Target: CRISPR system Cascade subunit CasE, from Pseudomonadota.

Target sequence: MYLSKVIIARAWSRDLYQLHQGLWHLFPNRPDAARDFLFHVEKRNTPEGCHVLLQSAQMPVSTAVATVIKTKQVEFQLQVGVPLYFRLRANPIKTILDNQKRLDSKGNIKRCRVPLIKEAEQIAWLQRKLGNAARVEDVHPISERPQYFSGDGKSGKIQTVCFEGVLTINDAPALIDLVQQGIGPAKSMGCGLLSLAPL

Starting nanobody, numbered sequentially along the chain: EVQLVESGGGLVQPGGSLRLSCTTSTSLSRFIALGWYRQAPGKQRELVASIGINNYTEYADSMKGRFTISRDNARNTVFLEMNNLTTEDTAVYYCNAKKLVSFPHAYDYWGQGTQVTVSS

Predicted structure:
Amino acid sequence: MYLSKVIIARAWSRDLYQLHQGLWHLFPNRPDAARDFLFHVEKRNTPEGCHVLLQSAQMPVSTAVATVIKTKQVEFQLQVGVPLYFRLRANPIKTILDNQKRLDSKGNIKRCRVPLIKEAEQIAWLQRKLGNAARVEDVHPISERPQYFSGDGKSGKIQTVCFEGVLTINDAPALIDLVQQGIGPAKSMGCGLLSLAPL
Amino acid sequence: EVQLVESGGGLVQPGGSLRLSCTTSTSLSRFIALGWYRQAPGKQRELVASIGINNYTEYADSMKGRFTISRDNARNTVFLEMNNLTTEDTAVYYCNAKKLVSFPHAYDYWGQGTQVTVSS
């Protein structure tokens, strides 16, 4: 698994849809591959472009669209009981029944995804997603402004929360799996990359 | 401004014990880790012990069960119990507190230090 610092050209970073498309240019030899990368947008709208931390199964390659500044291969040395710094941009949501009781194709009331707004619900969501892999000791959820995007005739809005804090490792293999798979929805929009650092 | 005040240092005979205390001007819950470091003359400052927000403790190998770090959140105090002291433990002992700034960076607060002298 590789962790890379990447700059996406300004022309490809006007919205999250374009940014995601630009990141695919880092993997030119994989036309049929499923997405196997996660990313965290660190700085937007710099003179150089958009600064992104990229986690990928394959080594990325610089192109005209996206420049790899540095890459390292990641080896996890996680010990149960050890506290770590973490950072996660996420899209905490819940599913509710349609308030107009419209029906789906099977005759059931439609289900809608809505963002979790209250901090207590956001923290509870995070702990559920971590499951038995880790326990949150301290966390500071920061709700971010909604981002709007459009592409391929579609438009949308995403509400994100950036979590920063301390977690304790409870099951190291399970936590490694979560880091690799990503946490929660909207991975194509820069959510789900769990970053860990020593205290 | 965060202030750390150490106490409990002094002169002790080899094999003796001391308890160091560090009182903070703010709640201990504002820190992700608390610790004790020491610096002997002519040497670099080295970790002695640390205690994390989850009470996970870490000790330098040379302390090998002789030292115990603990904290009292109600009194904003962190302790270092030092047993079976030797002349090699003679140093200035510094209290440290780490506060999360922005991932992955933390800010270190330091006390002024307290002298521990082990001599016969």

The structures and binding effects described here, however plausible, were computed rather than measured.

## Variant 1: F103D

Binding to the target under F103D was predicted to be severely impaired. In the starting design, the first baseline, F103 of the binder's CDR3 lay against target residues Y85, F86, R87, E164, S195, L196 and A197, and its backbone hydrogen-bonded to E164. With aspartate there, the binder could not be placed reliably. A short, charged side chain probably could not cover this patch, and the target's E164 may have repelled it.

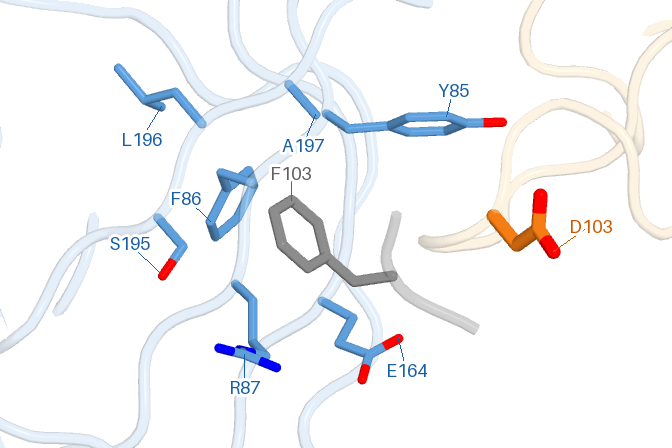
F103D laid onto the baseline pose, with the old side chain in gray, the new one in orange and target residues including Y85, R87 and E164 in blue. In every panel, a dashed line is a polar contact in that particular model; the discussion ignores those that don't recur across predictions.

## Variant 2: P104W

P104W likely made the nanobody a far looser binder than the baseline. P104, in CDR3, had only grazed the target's Y85 and A197, and the variant had no dependable binding mode. With so little direct contact to lose, the cause may have been the bulk of tryptophan or an altered loop shape beside the binder's F103.

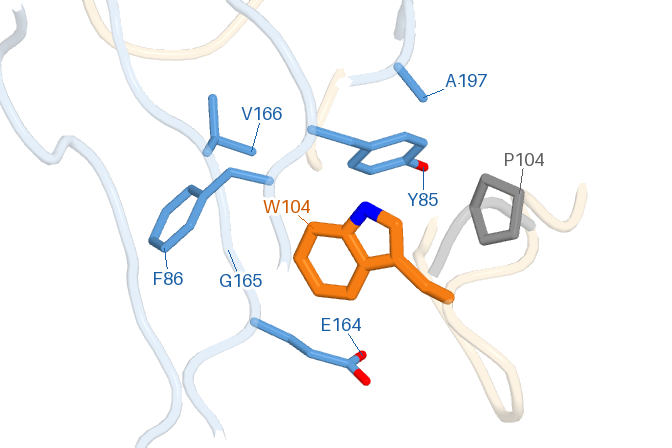
P104W laid onto the baseline pose, near target Y85, E164 and A197.

## Variant 3: F103I

Set against the baseline, the F103I variant was predicted to bind much more weakly. No convincing complex replaced the one in which the ring met the target strands carrying Y85 and L196. Isoleucine is hydrophobic too, so a greasy side chain was apparently not enough. Its branched shape presumably could not match a broad, flat ring.

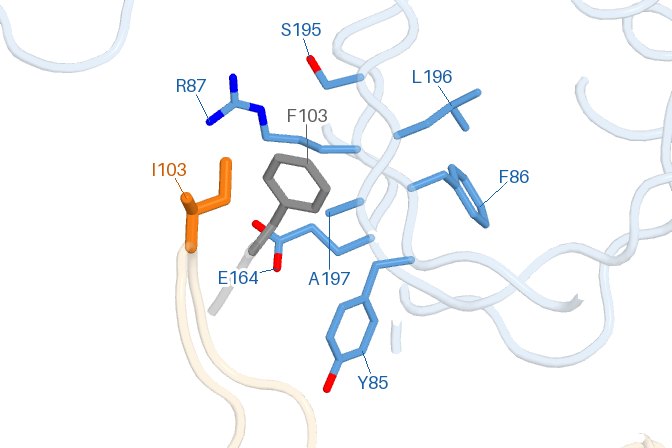
F103I superimposed on the baseline pose, beside target Y85, F86 and L196.

## Variant 4: Y56H+F103H

Under Y56H+F103H, modelled binding was greatly impaired. Y56, in CDR2, had rested on the target's V82 and P83, while F103 occupied the patch around target Y85. The variant found no reliable position. Histidine offered a smaller, more polar ring at both sites, but this variant alone could not apportion the loss between them.

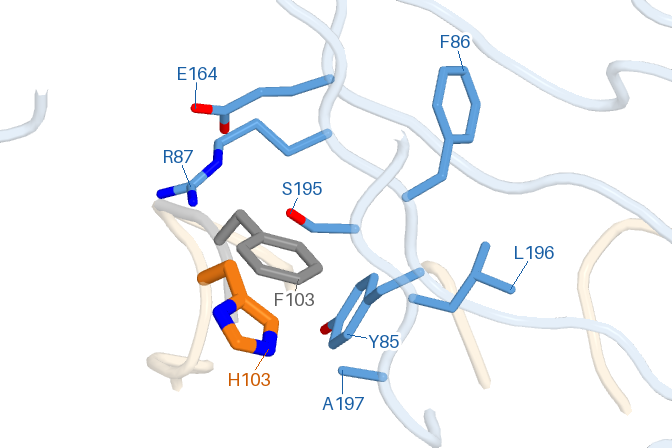
The F103H change of this pair, laid onto the baseline pose near target Y85, R87 and E164.

## Variant 5: F103W+A106G

F103W+A106G was predicted to give a much looser binder than the baseline. Both original CDR3 residues had touched the target's Y85, and no trustworthy arrangement emerged for their replacements. Tryptophan may have been too large for the site, while glycine removed a methyl group and may have loosened the loop. Either change could have been responsible.

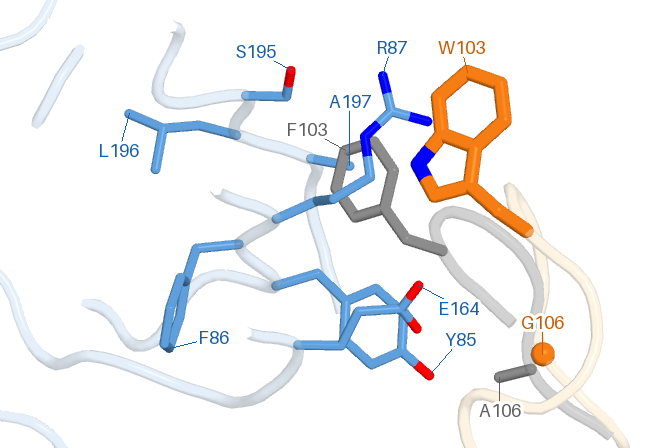
F103W+A106G overlaid on the baseline pose, with target Y85, R87 and L196.

## Variant 6: F103H

The F103H variant bound far more weakly than the baseline in the prediction. The contacts of F103 around target Y85 again gave way to an uncertain placement, this time with the binder's Y56 intact. Aromatic character alone evidently did not suffice, perhaps because imidazole covers less surface and is harder to strip of water.

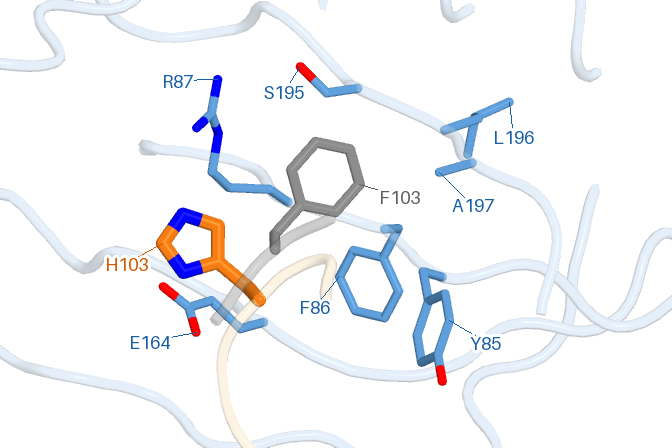
F103H beside target Y85, F86, R87 and A197.

## Variant 7: A33L

Predicted binding under A33L was improved. A33, in CDR1, had made no consistent contact with the target, whereas leucine reached the target's loop residue L199. The longer side chain probably helped by burying nonpolar surface, leucine against leucine, at a position with no steady interaction to give up. A33L was carried forward into the baseline.

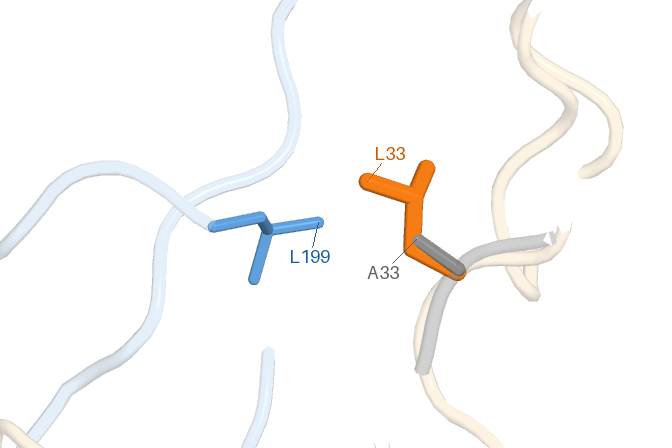
A33L and the target's L199.

## Variant 8: L100Q+P104R

L100Q+P104R likely made the nanobody a tighter binder than the baseline. In CDR3, Q100 kept the leucine's contacts with target Y85 and G165, and R104 settled against target A197, which proline had only brushed. Elsewhere, the binder's I53 lost target V166, and F103 lost both its packing and its backbone hydrogen bond with target E164.

These mixed contacts did not clearly explain the gain, and neither change could be credited alone. Both entered the baseline.

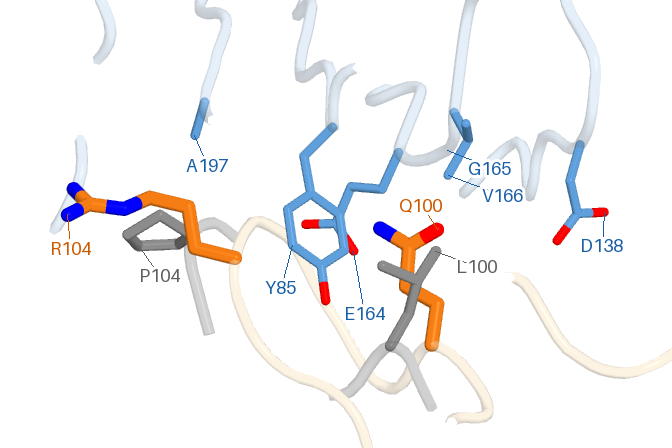
L100Q+P104R with target Y85, G165 and A197.

## Variant 9: R104L

Compared with the baseline, the R104L variant was expected to bind more weakly. Leucine still met the target's A197, but the binder's neighboring F103 lost contact with target L196 and A197. Position 104 may therefore have mattered partly through how it seated that ring, and a more hydrophobic side chain was no advantage. R104 stayed.

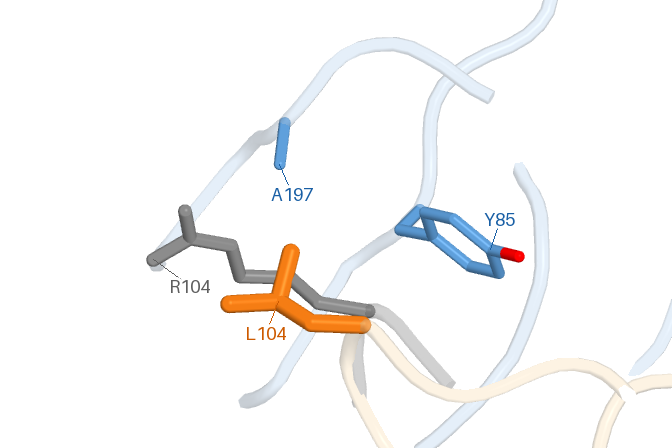
R104L next to target Y85 and A197.

## Variant 10: Q100L+H105R

With Q100L+H105R, computed binding to the target was improved. The restored L100 kept target Y85 and G165 and also reached D138 and H140, while the binder's F103 regained its packing against target E164. R105 in CDR3, like the histidine before it, only skimmed target Y85.

The wider contact at position 100 offered a plausible reason, although the arginine could have acted through loop shape or charge. Both changes were kept, so the baseline now differed from the start by A33L+P104R+H105R.

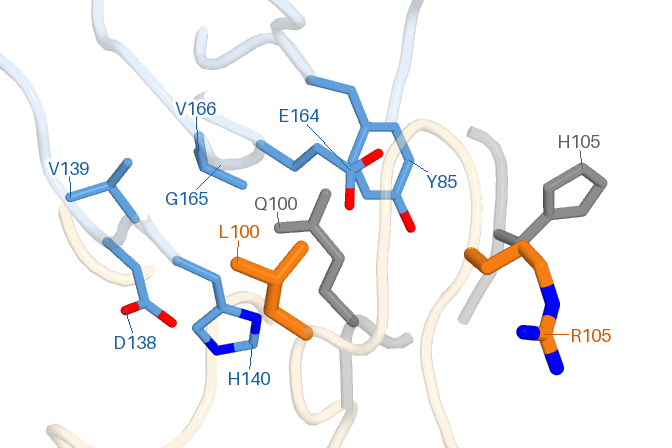
Q100L+H105R among target Y85, D138, H140 and G165.

## Variant 11: I53H+F103S

I53H+F103S was predicted to make the binder far looser than the baseline. I53, in CDR2, had leaned on the target's E137, and F103 had covered its broad patch around target Y85. The variant's position on the target was unresolved. Trading the ring for a small, polar serine was the likelier cause, though I53H was not tested separately.

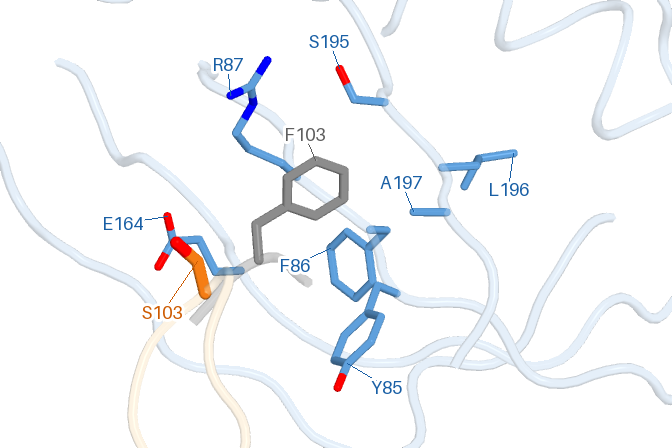
The F103S change of this pair, laid onto the baseline pose near target Y85, E164 and L196.

## Variant 12: F103M

The F103M variant was modelled as binding much more weakly than the baseline. Where phenylalanine had spanned the target surface from Y85 to A197, methionine yielded no credible complex. Methionine is nonpolar and similar in volume, so the result suggested that the site needed the rigidity and flat face of a ring.

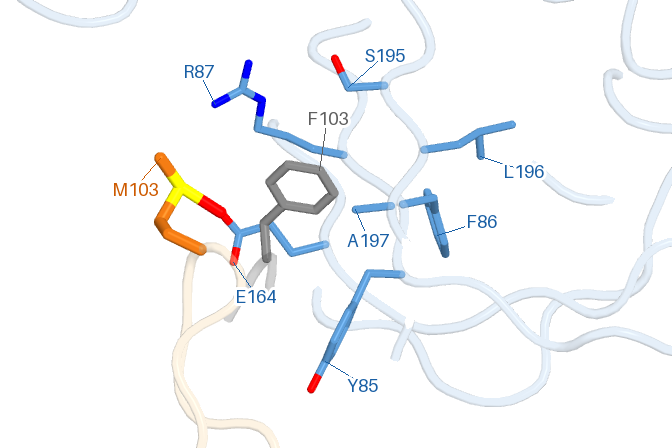
F103M with target Y85, R87, L196 and A197.

## Variant 13: Y56V+S102Y

Under Y56V+S102Y, predicted binding was heavily impaired. The binder's Y56 had lain along target G81, V82 and P83, while S102 in CDR3 made only glancing contact with target Y85 and E164. The variant could not be positioned with confidence. Valine may have been too short to replace the ring against P83, or the new tyrosine may have crowded CDR3.

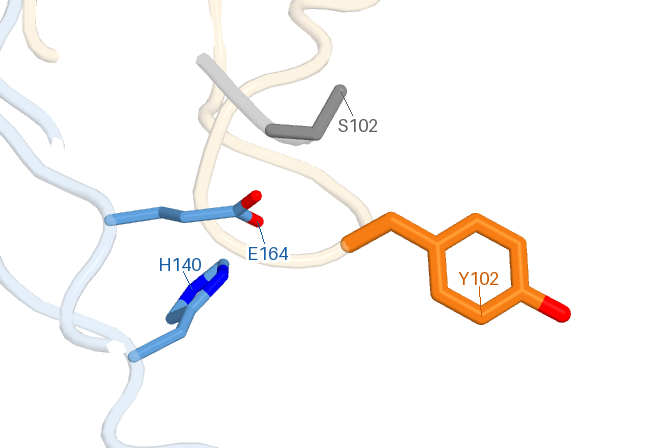
The S102Y change of this pair, overlaid on the baseline pose near target H140 and E164.

## Variant 14: S102L+R104K

S102L+R104K likely left the nanobody a much looser binder than the baseline. S102 had sat at the fringe of target Y85 and E164, with R104 against target A197, and no well-defined complex emerged after the changes. Both variants that enlarged S102 had fared badly, hinting at limited room. Each carried another change, however, and lysine keeps the charge of arginine without its flat guanidinium group.

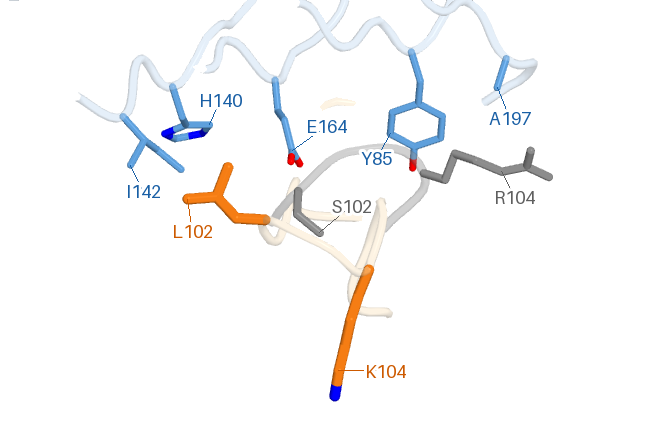
S102L+R104K with target Y85, H140, E164 and A197.

## Variant 15: N54R+F103V

Relative to the baseline, the N54R+F103V variant was predicted to bind far more weakly. N54, in CDR2, had hydrogen-bonded to the target's G81 backbone and to T168 while touching P83. The variant had no reliable placement. Arginine was probably too long to reproduce those bonds, and valine too small to replace the F103 ring beside target Y85, but their effects were not separated.

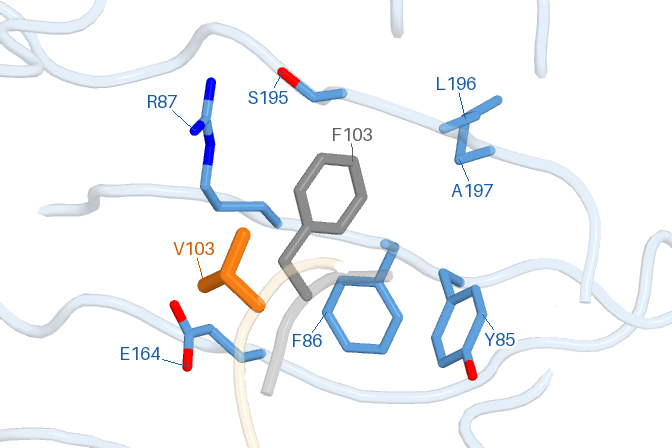
The F103V change of this pair, superimposed on the baseline pose beside target Y85, R87 and L196.

## Variant 16: L100F+R104P

Modelled binding under L100F+R104P was severely impaired. The binder shifted on the target. F100 touched target Y85 and E164, giving up the leucine's contacts with D138, H140 and G165, while P104 still met target A197.

The binder's I32 exchanged target V166 for E164, and its Y56 lost target V82. Its I53 left target E137 for H140 and a backbone hydrogen bond to D138. A bulkier residue at 100, a stiffer loop at 104 or both may have forced this rearrangement, and the new contacts apparently did not compensate.

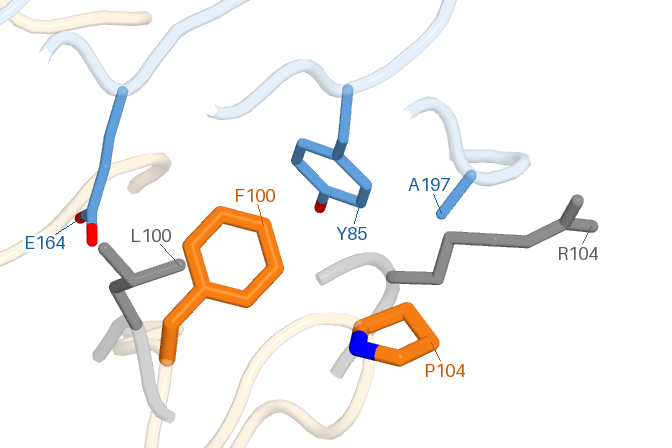
L100F+R104P with the baseline binder laid onto the new pose, near target Y85, E164 and A197.

## Variant 17: F103Y

F103Y likely made the binder neither appreciably tighter nor looser than the baseline. Tyrosine retained the contacts with target Y85, F86, R87, E164, S195 and A197, and hydrogen-bonded to the backbone of L196, where phenylalanine had simply packed. The shared six-membered ring seemed to be what the site required. The new bond may only have repaid the cost of taking a hydroxyl out of water. The baseline kept F103.

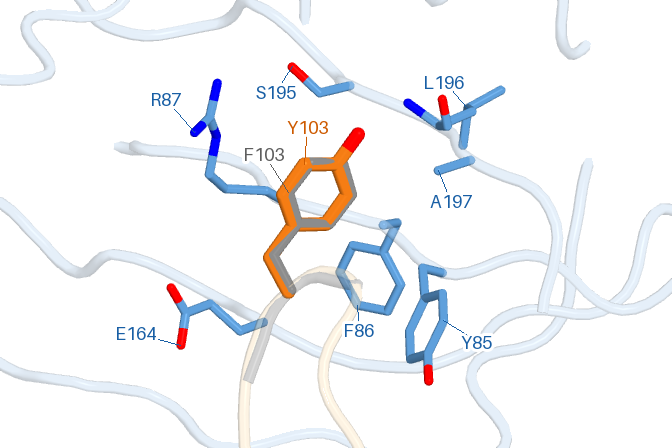
F103Y among target Y85, R87, E164 and L196.

## Variant 18: G52Y

The G52Y variant was predicted to bind more tightly than the baseline. G52, in CDR2, had no side chain and no lasting target contact, whereas tyrosine lay against the target's P83 and L199. Aromatic rings pair well with proline and leucine, and this one probably filled unused space between the proteins. G52Y was kept.

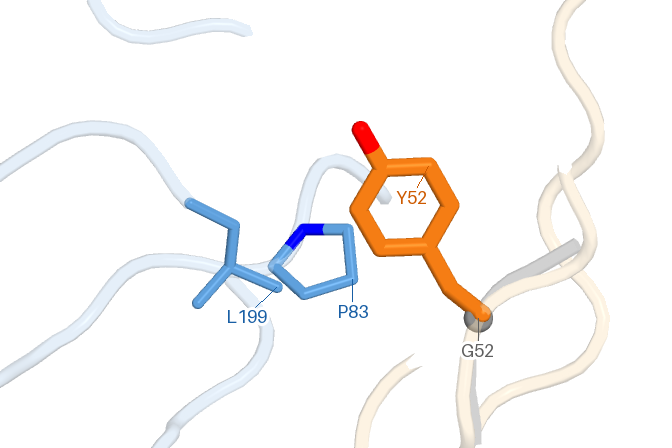
G52Y with target P83 and L199.

## The final design

The best design overall carried A33L+G52Y+P104R+H105R. It was predicted to bind far better than the starting nanobody, and its interface was modelled with confidence.

Final sequence: EVQLVESGGGLVQPGGSLRLSCTTSTSLSRFILLGWYRQAPGKQRELVASIYINNYTEYADSMKGRFTISRDNARNTVFLEMNNLTTEDTAVYYCNAKKLVSFRRAYDYWGQGTQVTVSS

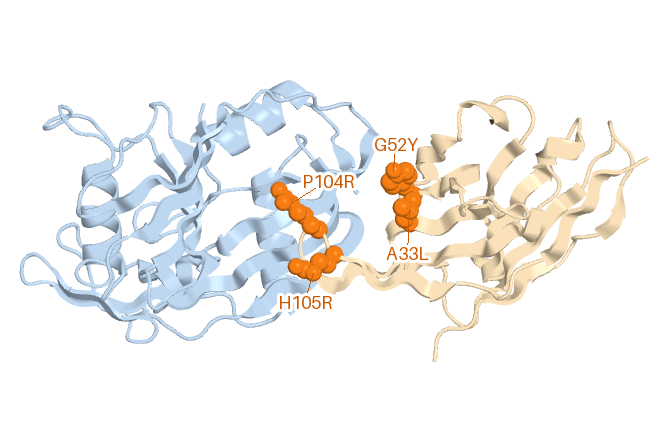
The whole final complex, with the target in pale blue, the binder in pale orange and the side chains that differ from the start as orange spheres.

## What CasE wanted from a binder

Above all, the predictions favored phenylalanine or tyrosine at binder position 103, against the target strands bearing Y85, E164 and L196. Nearby, they favored arginine over leucine at 104, beside target A197. The best design also had leucine at 100, spanning target Y85, D138, H140 and G165, and arginine at 105, though these helped only as an unseparated pair.

Outside CDR3, the predictions rewarded larger side chains that reached nonpolar target surface: tyrosine at 52 against P83 and L199, and leucine at 33, although its contact with L199 was no longer evident in the final complex. The binder's aliphatic I32 and I53, hydrogen-bonding N54 and aromatic Y56 completed the interface, but none was changed alone.

The predictions argued against aspartate, histidine or aliphatic residues at 103, and against tryptophan at 104. Less certainly, because the changes came in pairs, they disfavored serine or tryptophan at 103, added bulk at 100 or 102, and replacing N54 or Y56.